# Mutations in a minibinder against a RelE/ParE family toxin

The target is a type II toxin-antitoxin system RelE/ParE family toxin from Eggerthellaceae.

Target sequence: MLAPLYRPRAAYDLESIVIYLGEVQKVPKSARKVYDSIVEAIDHLCKTPELGRPFADERLSHQGYRSWLVSPYRIFYSFNSENLIVWRIIHTRQDIDDFAFIDIDD

Starting binder sequence: MTKEEVVERLGKYLPEKFRENLEEIVDDMMSGPEPSIELFRGMARPAKPGLPEELQRRLDRALREMEAARGDLDKMIEIALDAAEAVHRARQ

The two are predicted to dock like this:
């Protein structure tokens, strides 16, 4: 079972989602449900990191980079023998390409 | 075997919270030998604790049989789903 490790940008992504739903959209119950769903999904991925969708680039897939859908958000992560590393948590309608994701310096 | 048939069978094995990912999971599984093996290994590893030793050995055997059947994706999927159903029934 892997231990989750949130990169700083992923922690910020999650906080931003919660603030947007709770404070901007005025739906705090939905904000809580989304937060809980994302944390729960990460817990499951720590047990079964291979379930996530691999990237089309075989190099990234072999290095363990994957994604997992928690609608309408997608969790971008990688893993090693000890950790599940959460890189980003992004709304599926946001325009971000795989190259920018991999090169992101947290 | 069709994607719809695989989705129905695998859905009995997976927790309800995985449902929104189920079609992507099946698409990956059916995309080739390596994705099929990776998915099965990832599901089998956390499932083995708490299973009777016979079922643990069945999961290990299924993985070896999938490796041996790399030239036949349909057979690999059948092996994986049969093993998953055996575990599912043992937990009912």

All structures and binding effects here are computed estimates that would take experiments to confirm.

## E24R

Introduce E24R into the binder and what you get is a decline in predicted binding. E24, on the binder's helix 2, forms salt bridges with target R53 and R74. Arginine puts a positive charge beside both, so repulsion is the likely cause, although the candidate cannot be placed reliably on the target. The starting sequence remains the working design.

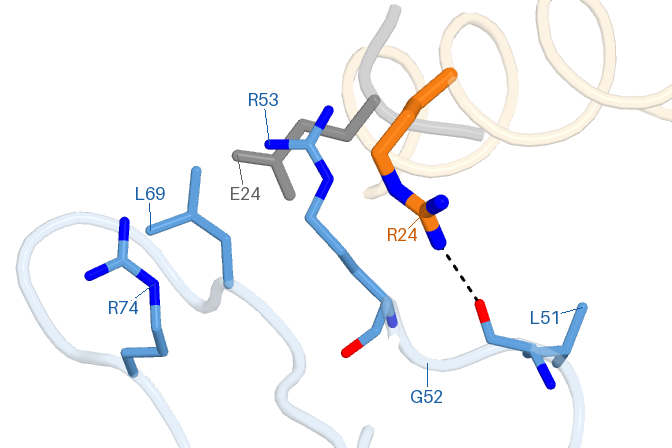
E24R near target R53 and R74, with the old side chain in gray, the new one in orange and target residues in blue. Only one of the repeated predictions is pictured each time, with dashes for its possible hydrogen bonds; the description keeps to bonds found in a majority of the models.

## I25W

For the I25W candidate, the predicted strength of binding shrinks. Binder I25, also on helix 2, rests against target W68, and with tryptophan there the complex has no dependable arrangement. A second large ring may not fit beside W68. I25 stays.

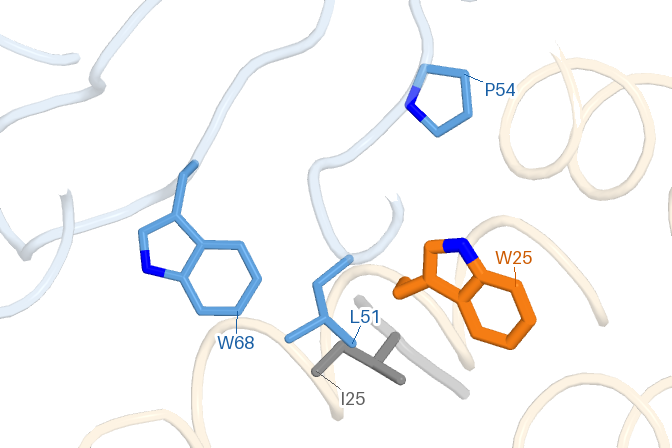
I25W with target L51, P54 and W68.

## F18E

With F18E, the consequence is worse computed binding. The ring of binder F18, on helix 2, lies against target H44, L51 and W68. Glutamate offers this largely nonpolar patch a charge that is costly to bury, which may be why no clear binding mode emerges. The mutation is dropped.

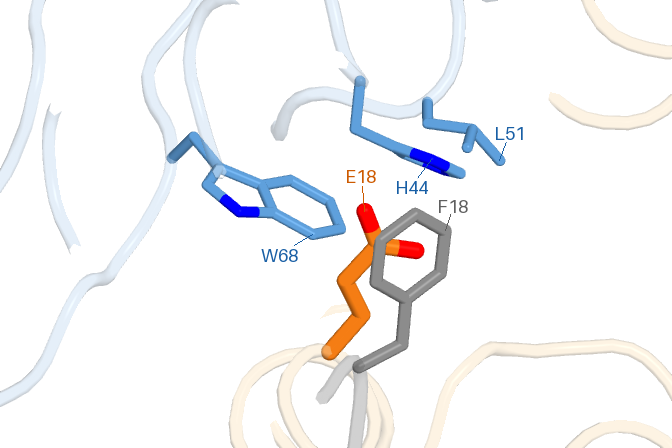
F18E with target H44, L51 and W68.

## M43N

Introduce M43N and predicted binding declines. M43 reaches from the binder's helix 3 to target L51. Asparagine is shorter and polar, and probably a poor partner for leucine, but the candidate's placement is too uncertain to show what it touches. The working design keeps methionine.

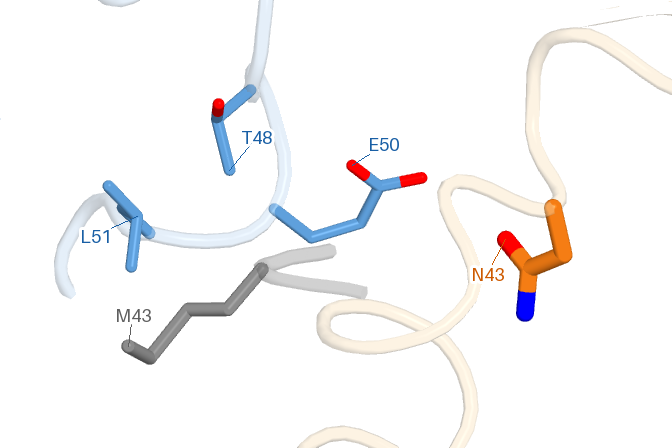
M43N overlaid on the earlier design's pose, with target T48, E50 and L51.

## F18V

For F18V, modelled binding weakens. Valine keeps binder position 18 hydrophobic, yet the candidate finds no settled position on the target. Nonpolar character alone seems insufficient: a short, branched side chain probably cannot span target H44, L51 and W68 as the phenyl ring does. F18 stays.

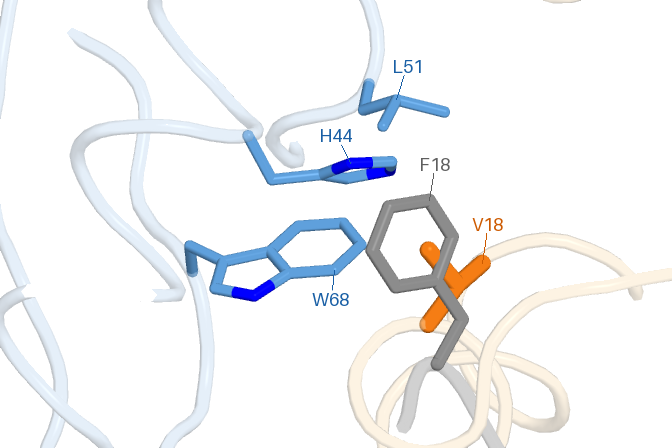
F18V beside target H44, L51 and W68.

## F18Y, E24A and R45D

Together, F18Y, E24A and R45D make predicted binding worse. Tyrosine adds a hydroxyl to the ring facing target H44, L51 and W68, and alanine removes the acid that pairs with target R53 and R74. On binder helix 3, aspartate reverses the charge that bridges to target E50. Any of these could hurt, and the unreliable structure does not separate them. None is kept.

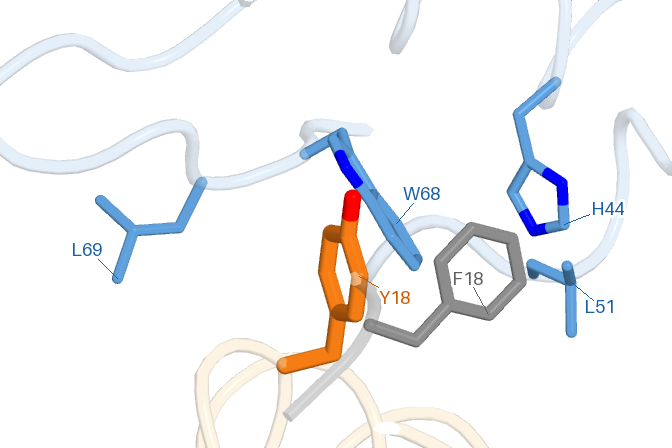
F18Y with target H44, L51, W68 and L69.

## N21F

Introduce N21F and the result is a drop in expected binding. Binder N21, on helix 2, nestles against target W68 and L69 and hydrogen-bonds to the L69 backbone. Phenylalanine cannot make that bond and needs more room, either of which could explain why the candidate docks ambiguously. N21 is retained.

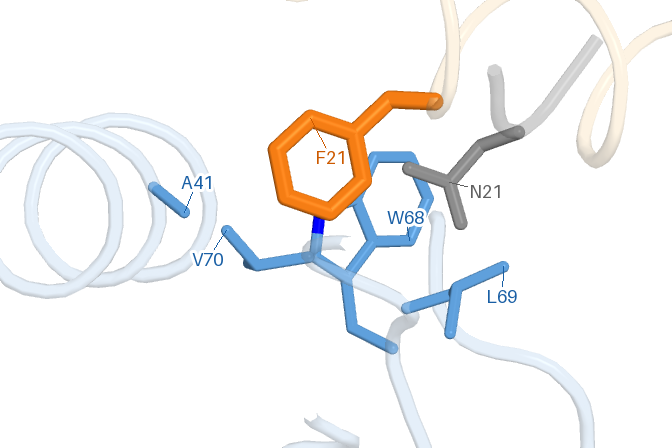
N21F with target A41, W68, L69 and V70.

## E24K

For the E24K candidate, computed binding strength falls. Like arginine, lysine replaces the binder's acidic partner for target R53 and R74 with a positive charge, and again the complex is poorly defined. Two basic residues with the same result point to charge more than shape. E24 stays.

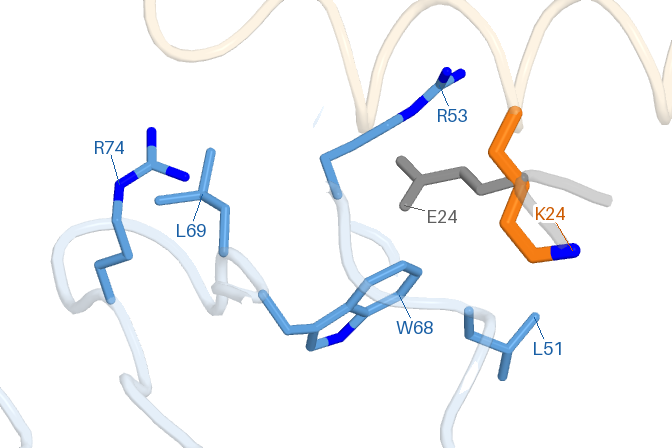
E24K near target R53, W68 and R74.

## F18H

The predicted consequence of F18H is that binding worsens. Histidine preserves a flat ring at binder position 18, but a smaller, more polar one, and no trustworthy arrangement results. Alongside glutamate and valine, this suggests that target H44, L51 and W68 favor both size and hydrophobicity. The working design is unchanged.

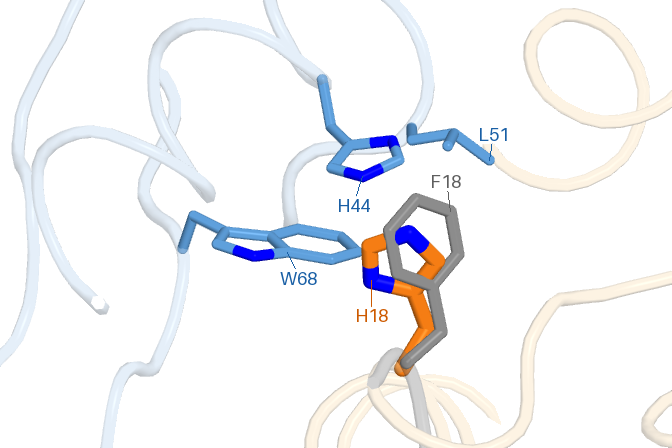
F18H with target H44, L51 and W68.

## E38Q

Introduce E38Q and what you get is a large improvement in predicted binding. E38, on binder helix 3, forms a salt bridge with target R66, and the neutral glutamine holds the same arginine by a hydrogen bond. Meanwhile binder D28, on helix 2, gains its own salt bridge to R66 and a contact with target P54. Removing one acid may free R66 to engage both helices. E38Q enters the working design.

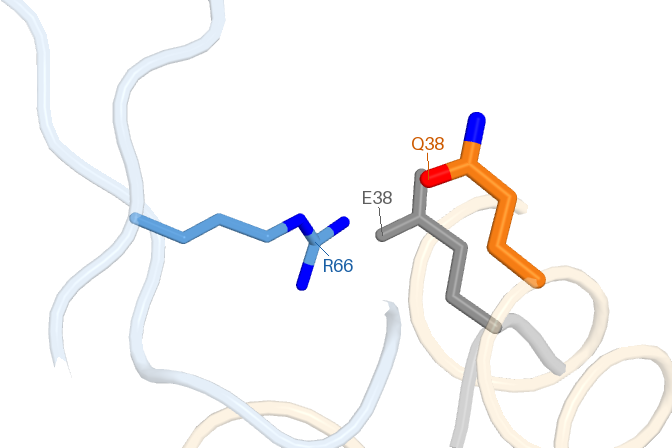
E38Q with target R66.

## F18S, Q38Y and R45K

For the candidate carrying F18S, Q38Y and R45K, predicted binding strength shrinks sharply. Serine strips away the ring that covers target H44, L51 and W68, and bulky tyrosine replaces the amide bonded to target R66. Lysine keeps the charge of binder R45 but may not reproduce both its salt bridge to target E50 and its hydrogen bond to the target K47 backbone. The new contacts are uncertain. Earlier results make F18S a suspect, though it is not isolated here. All three are discarded.

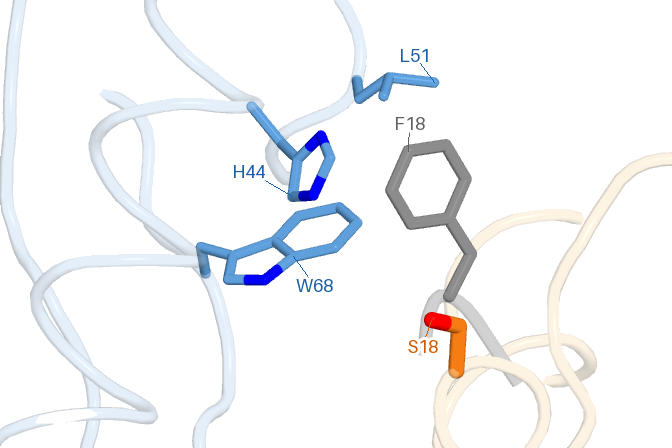
F18S overlaid on the earlier design's pose, with target H44, L51 and W68.

## A44V

With A44V, computed binding improves greatly. Binder position 44 is on helix 3, and neither alanine nor valine makes lasting contact with the target. Its neighbors do change: the binder G42 backbone gains a hydrogen bond to target T48, binder P46 settles against target K47, and binder M43 loses its contact with target L51. Valine may adjust how the helix sits, but the contacts offer no direct explanation. A44V joins E38Q in the working design.

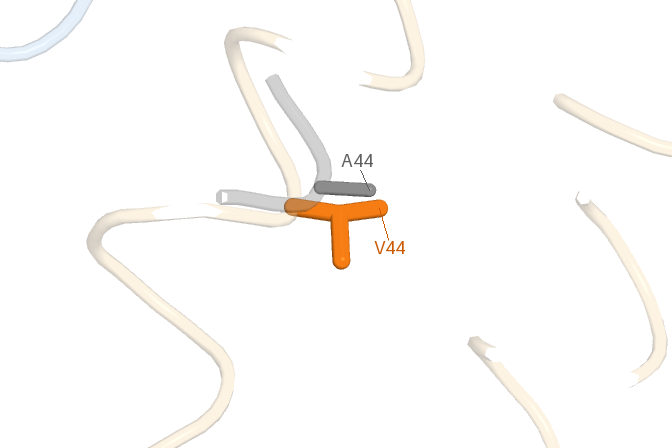
A44V, with no target residue close enough to be drawn.

## M43Y

Introduce M43Y and predicted binding declines steeply. In the working design, binder M43 only grazes target T48. Tyrosine lies against target E50, L51, G52 and P54 and hydrogen-bonds to the backbones of L51 and G52. The binder also shifts: its D28 meets target R53, its L39 meets target P54, and its G42 backbone bonds to target R66.

On helix 2, however, binder K17 loses its packing and hydrogen bond with target H44, and binder F18 loses target L51. Accommodating the tyrosine apparently costs more elsewhere than it gains locally. M43 stays.

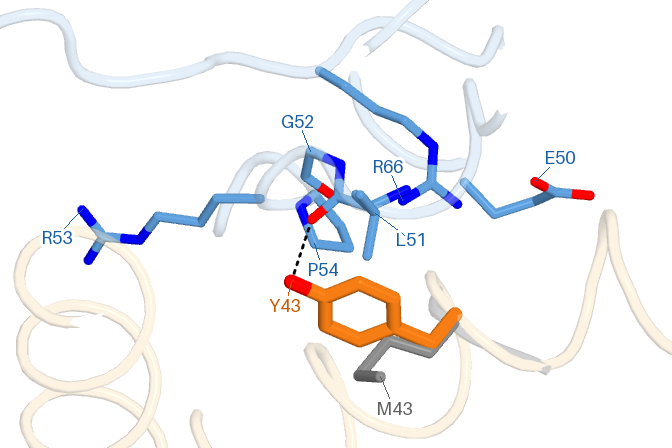
M43Y with the old binder overlaid on the new pose, near target E50, L51, G52 and P54.

## E24I

For E24I, modelled binding becomes much weaker. Binder E24 now lies along target R53 as well as forming salt bridges with R53 and R74. Isoleucine can form neither bridge, and the candidate has no well-defined placement. Since an uncharged residue also fares badly, the attraction itself probably matters, beyond merely avoiding repulsion. E24 is retained.

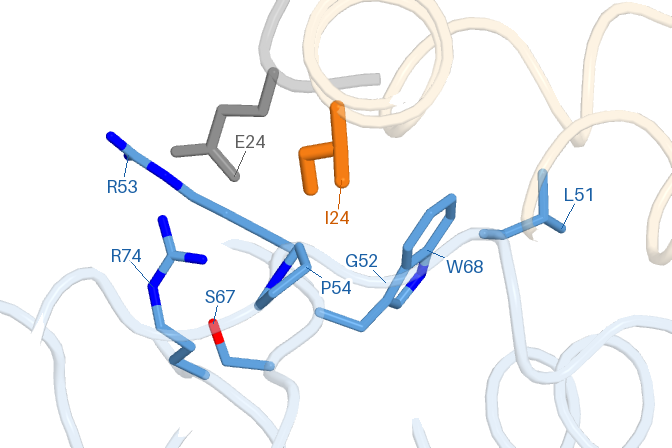
E24I overlaid on the earlier design's pose, near target R53, W68 and R74.

## K17S, D28T and A86E

The combined consequence of K17S, D28T and A86E is better predicted binding. K17, on binder helix 2, lies against target E40 and H44, with a salt bridge to the first and a hydrogen bond to the second, whereas serine only brushes them. Threonine at binder position 28 keeps the contact with target P54, by now the aspartate's only steady one. Position 86, on binder helix 5, has no lasting target contact before or after.

Elsewhere, binder L39 gains a contact with target E50. These changes do not clearly explain the gain, and no single mutation can be credited. All three enter the working design.

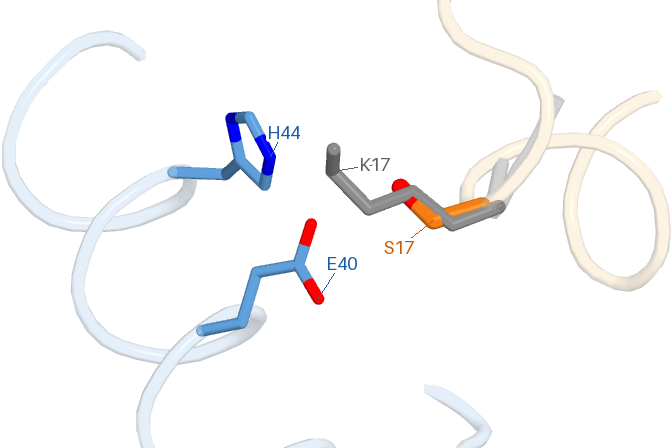
K17S with target E40 and H44.

## L73I

Introduce L73I and there is essentially no shift in predicted binding. Neither side chain at this position on binder helix 5 steadily touches the target, so a neutral result is consistent with a conservative swap outside the interface. The working design keeps L73.

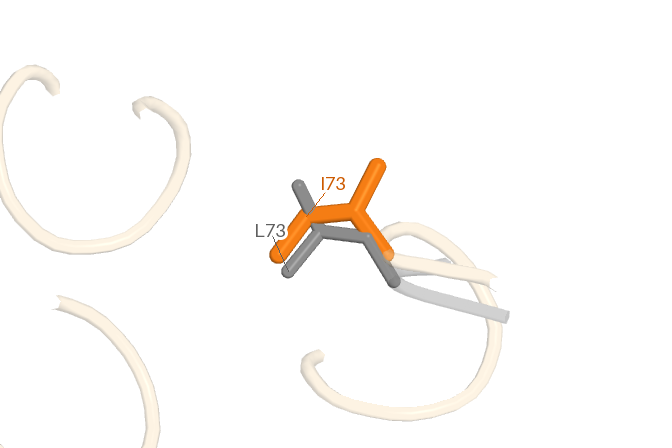
L73I, with no target residue near enough to show.

## F18S, E24K and L39I

For the F18S, E24K and L39I candidate, expected binding strength falls sharply. The binder loses its ring against target H44, L51 and W68, and the charge facing target R53 and R74 is reversed. Isoleucine also reshapes the helix 3 side chain that rests on target E50 and L51. No reliable complex emerges. Earlier single mutations at positions 18 and 24 suggest that those two changes could suffice, leaving the effect of L39I unknown. None is carried forward.

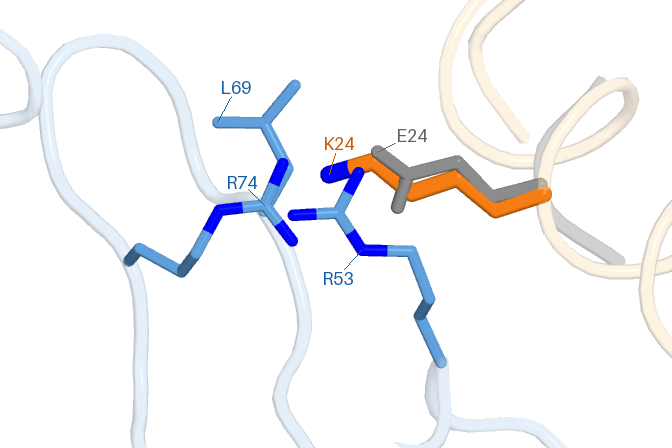
E24K overlaid on the earlier design's pose, with target R53, L69 and R74.

## N21W

With N21W, computed binding worsens greatly. Tryptophan replaces the small binder amide that fits against target W68 and L69 and bonds to the L69 backbone, and the binding mode becomes unclear. As with phenylalanine, a large ring probably crowds the site while sacrificing that bond. N21 stays.

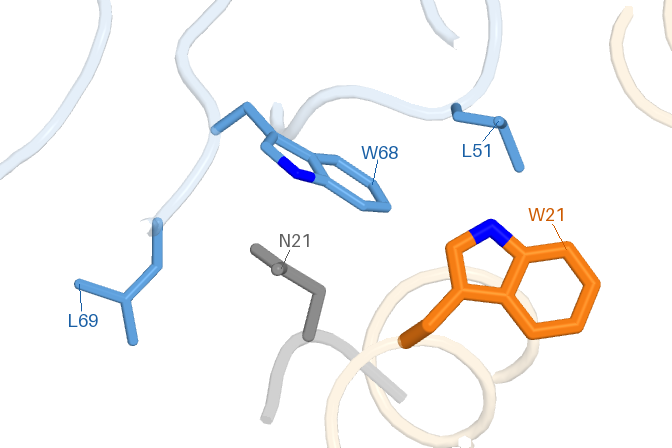
N21W overlaid on the earlier design's pose, with target L51, W68 and L69.

## F18D, I25A and P52D

Introduce F18D, I25A and P52D and what you get is a large decline in predicted binding. Binder F18 and I25 both touch target W68, so making one charged and trimming the other probably dismantles much of the nonpolar contact. P52 lies in a binder loop with no steady target partner. The candidate cannot be positioned with confidence, and each mutation's share is unknown. The working design is unchanged.

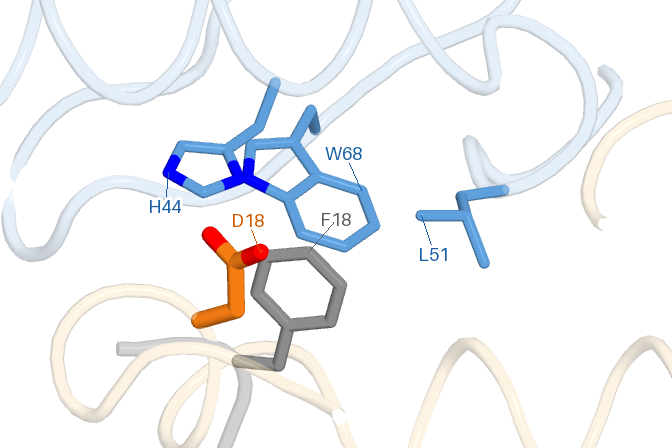
F18D with target H44, L51 and W68.

## The final design

The best design carries K17S, D28T, E38Q, A44V and A86E. It is predicted to bind far better than the starting design, and its interface is modelled with confidence.

Final binder sequence: MTKEEVVERLGKYLPESFRENLEEIVDTMMSGPEPSIQLFRGMVRPAKPGLPEELQRRLDRALREMEAARGDLDKMIEIALDAAEEVHRARQ

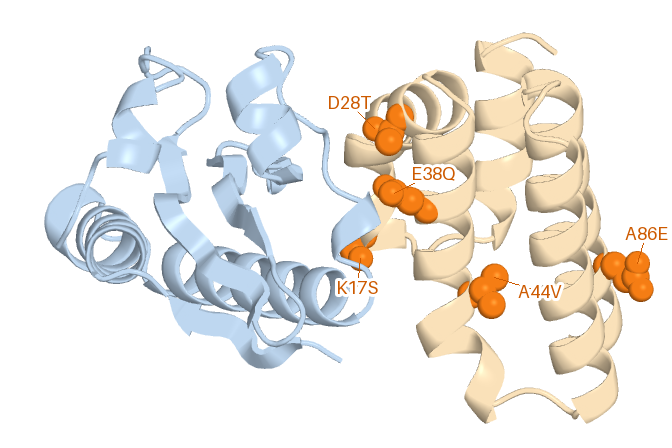
The whole final complex, with the target in pale blue, the binder in pale orange and side chains that differ from the start as orange spheres.

## What this target wants from a binder

On binder helix 2, the predictions favor a large nonpolar ring, F18, against target H44, L51 and W68, with the medium-sized aliphatic I25 also on W68. They favor a small amide, N21, at the target L69 backbone and an acid, E24, at target R53 and R74. Binder E20, never mutated, hydrogen-bonds to target S71, and binder T28 touches target P54. The salt bridge from binder K17 to target E40 appears dispensable, at least alongside D28T and A86E.

On helix 3, the predictions favor glutamine over glutamate at 38 and valine over alanine at 44, although neither is a steady contact in the final complex. Flexible, nonpolar M43, which ends up back against target L51, is preferred to asparagine or tyrosine. Binder L39 rests on target E50 and L51, while the binder's G42 backbone, R45 and P46 engage target T48, E50 and K47 respectively.

The predictions argue against smaller or more polar residues at binder position 18, large rings at 21, 25 or 43, and a basic or nonpolar residue in place of the acid at 24.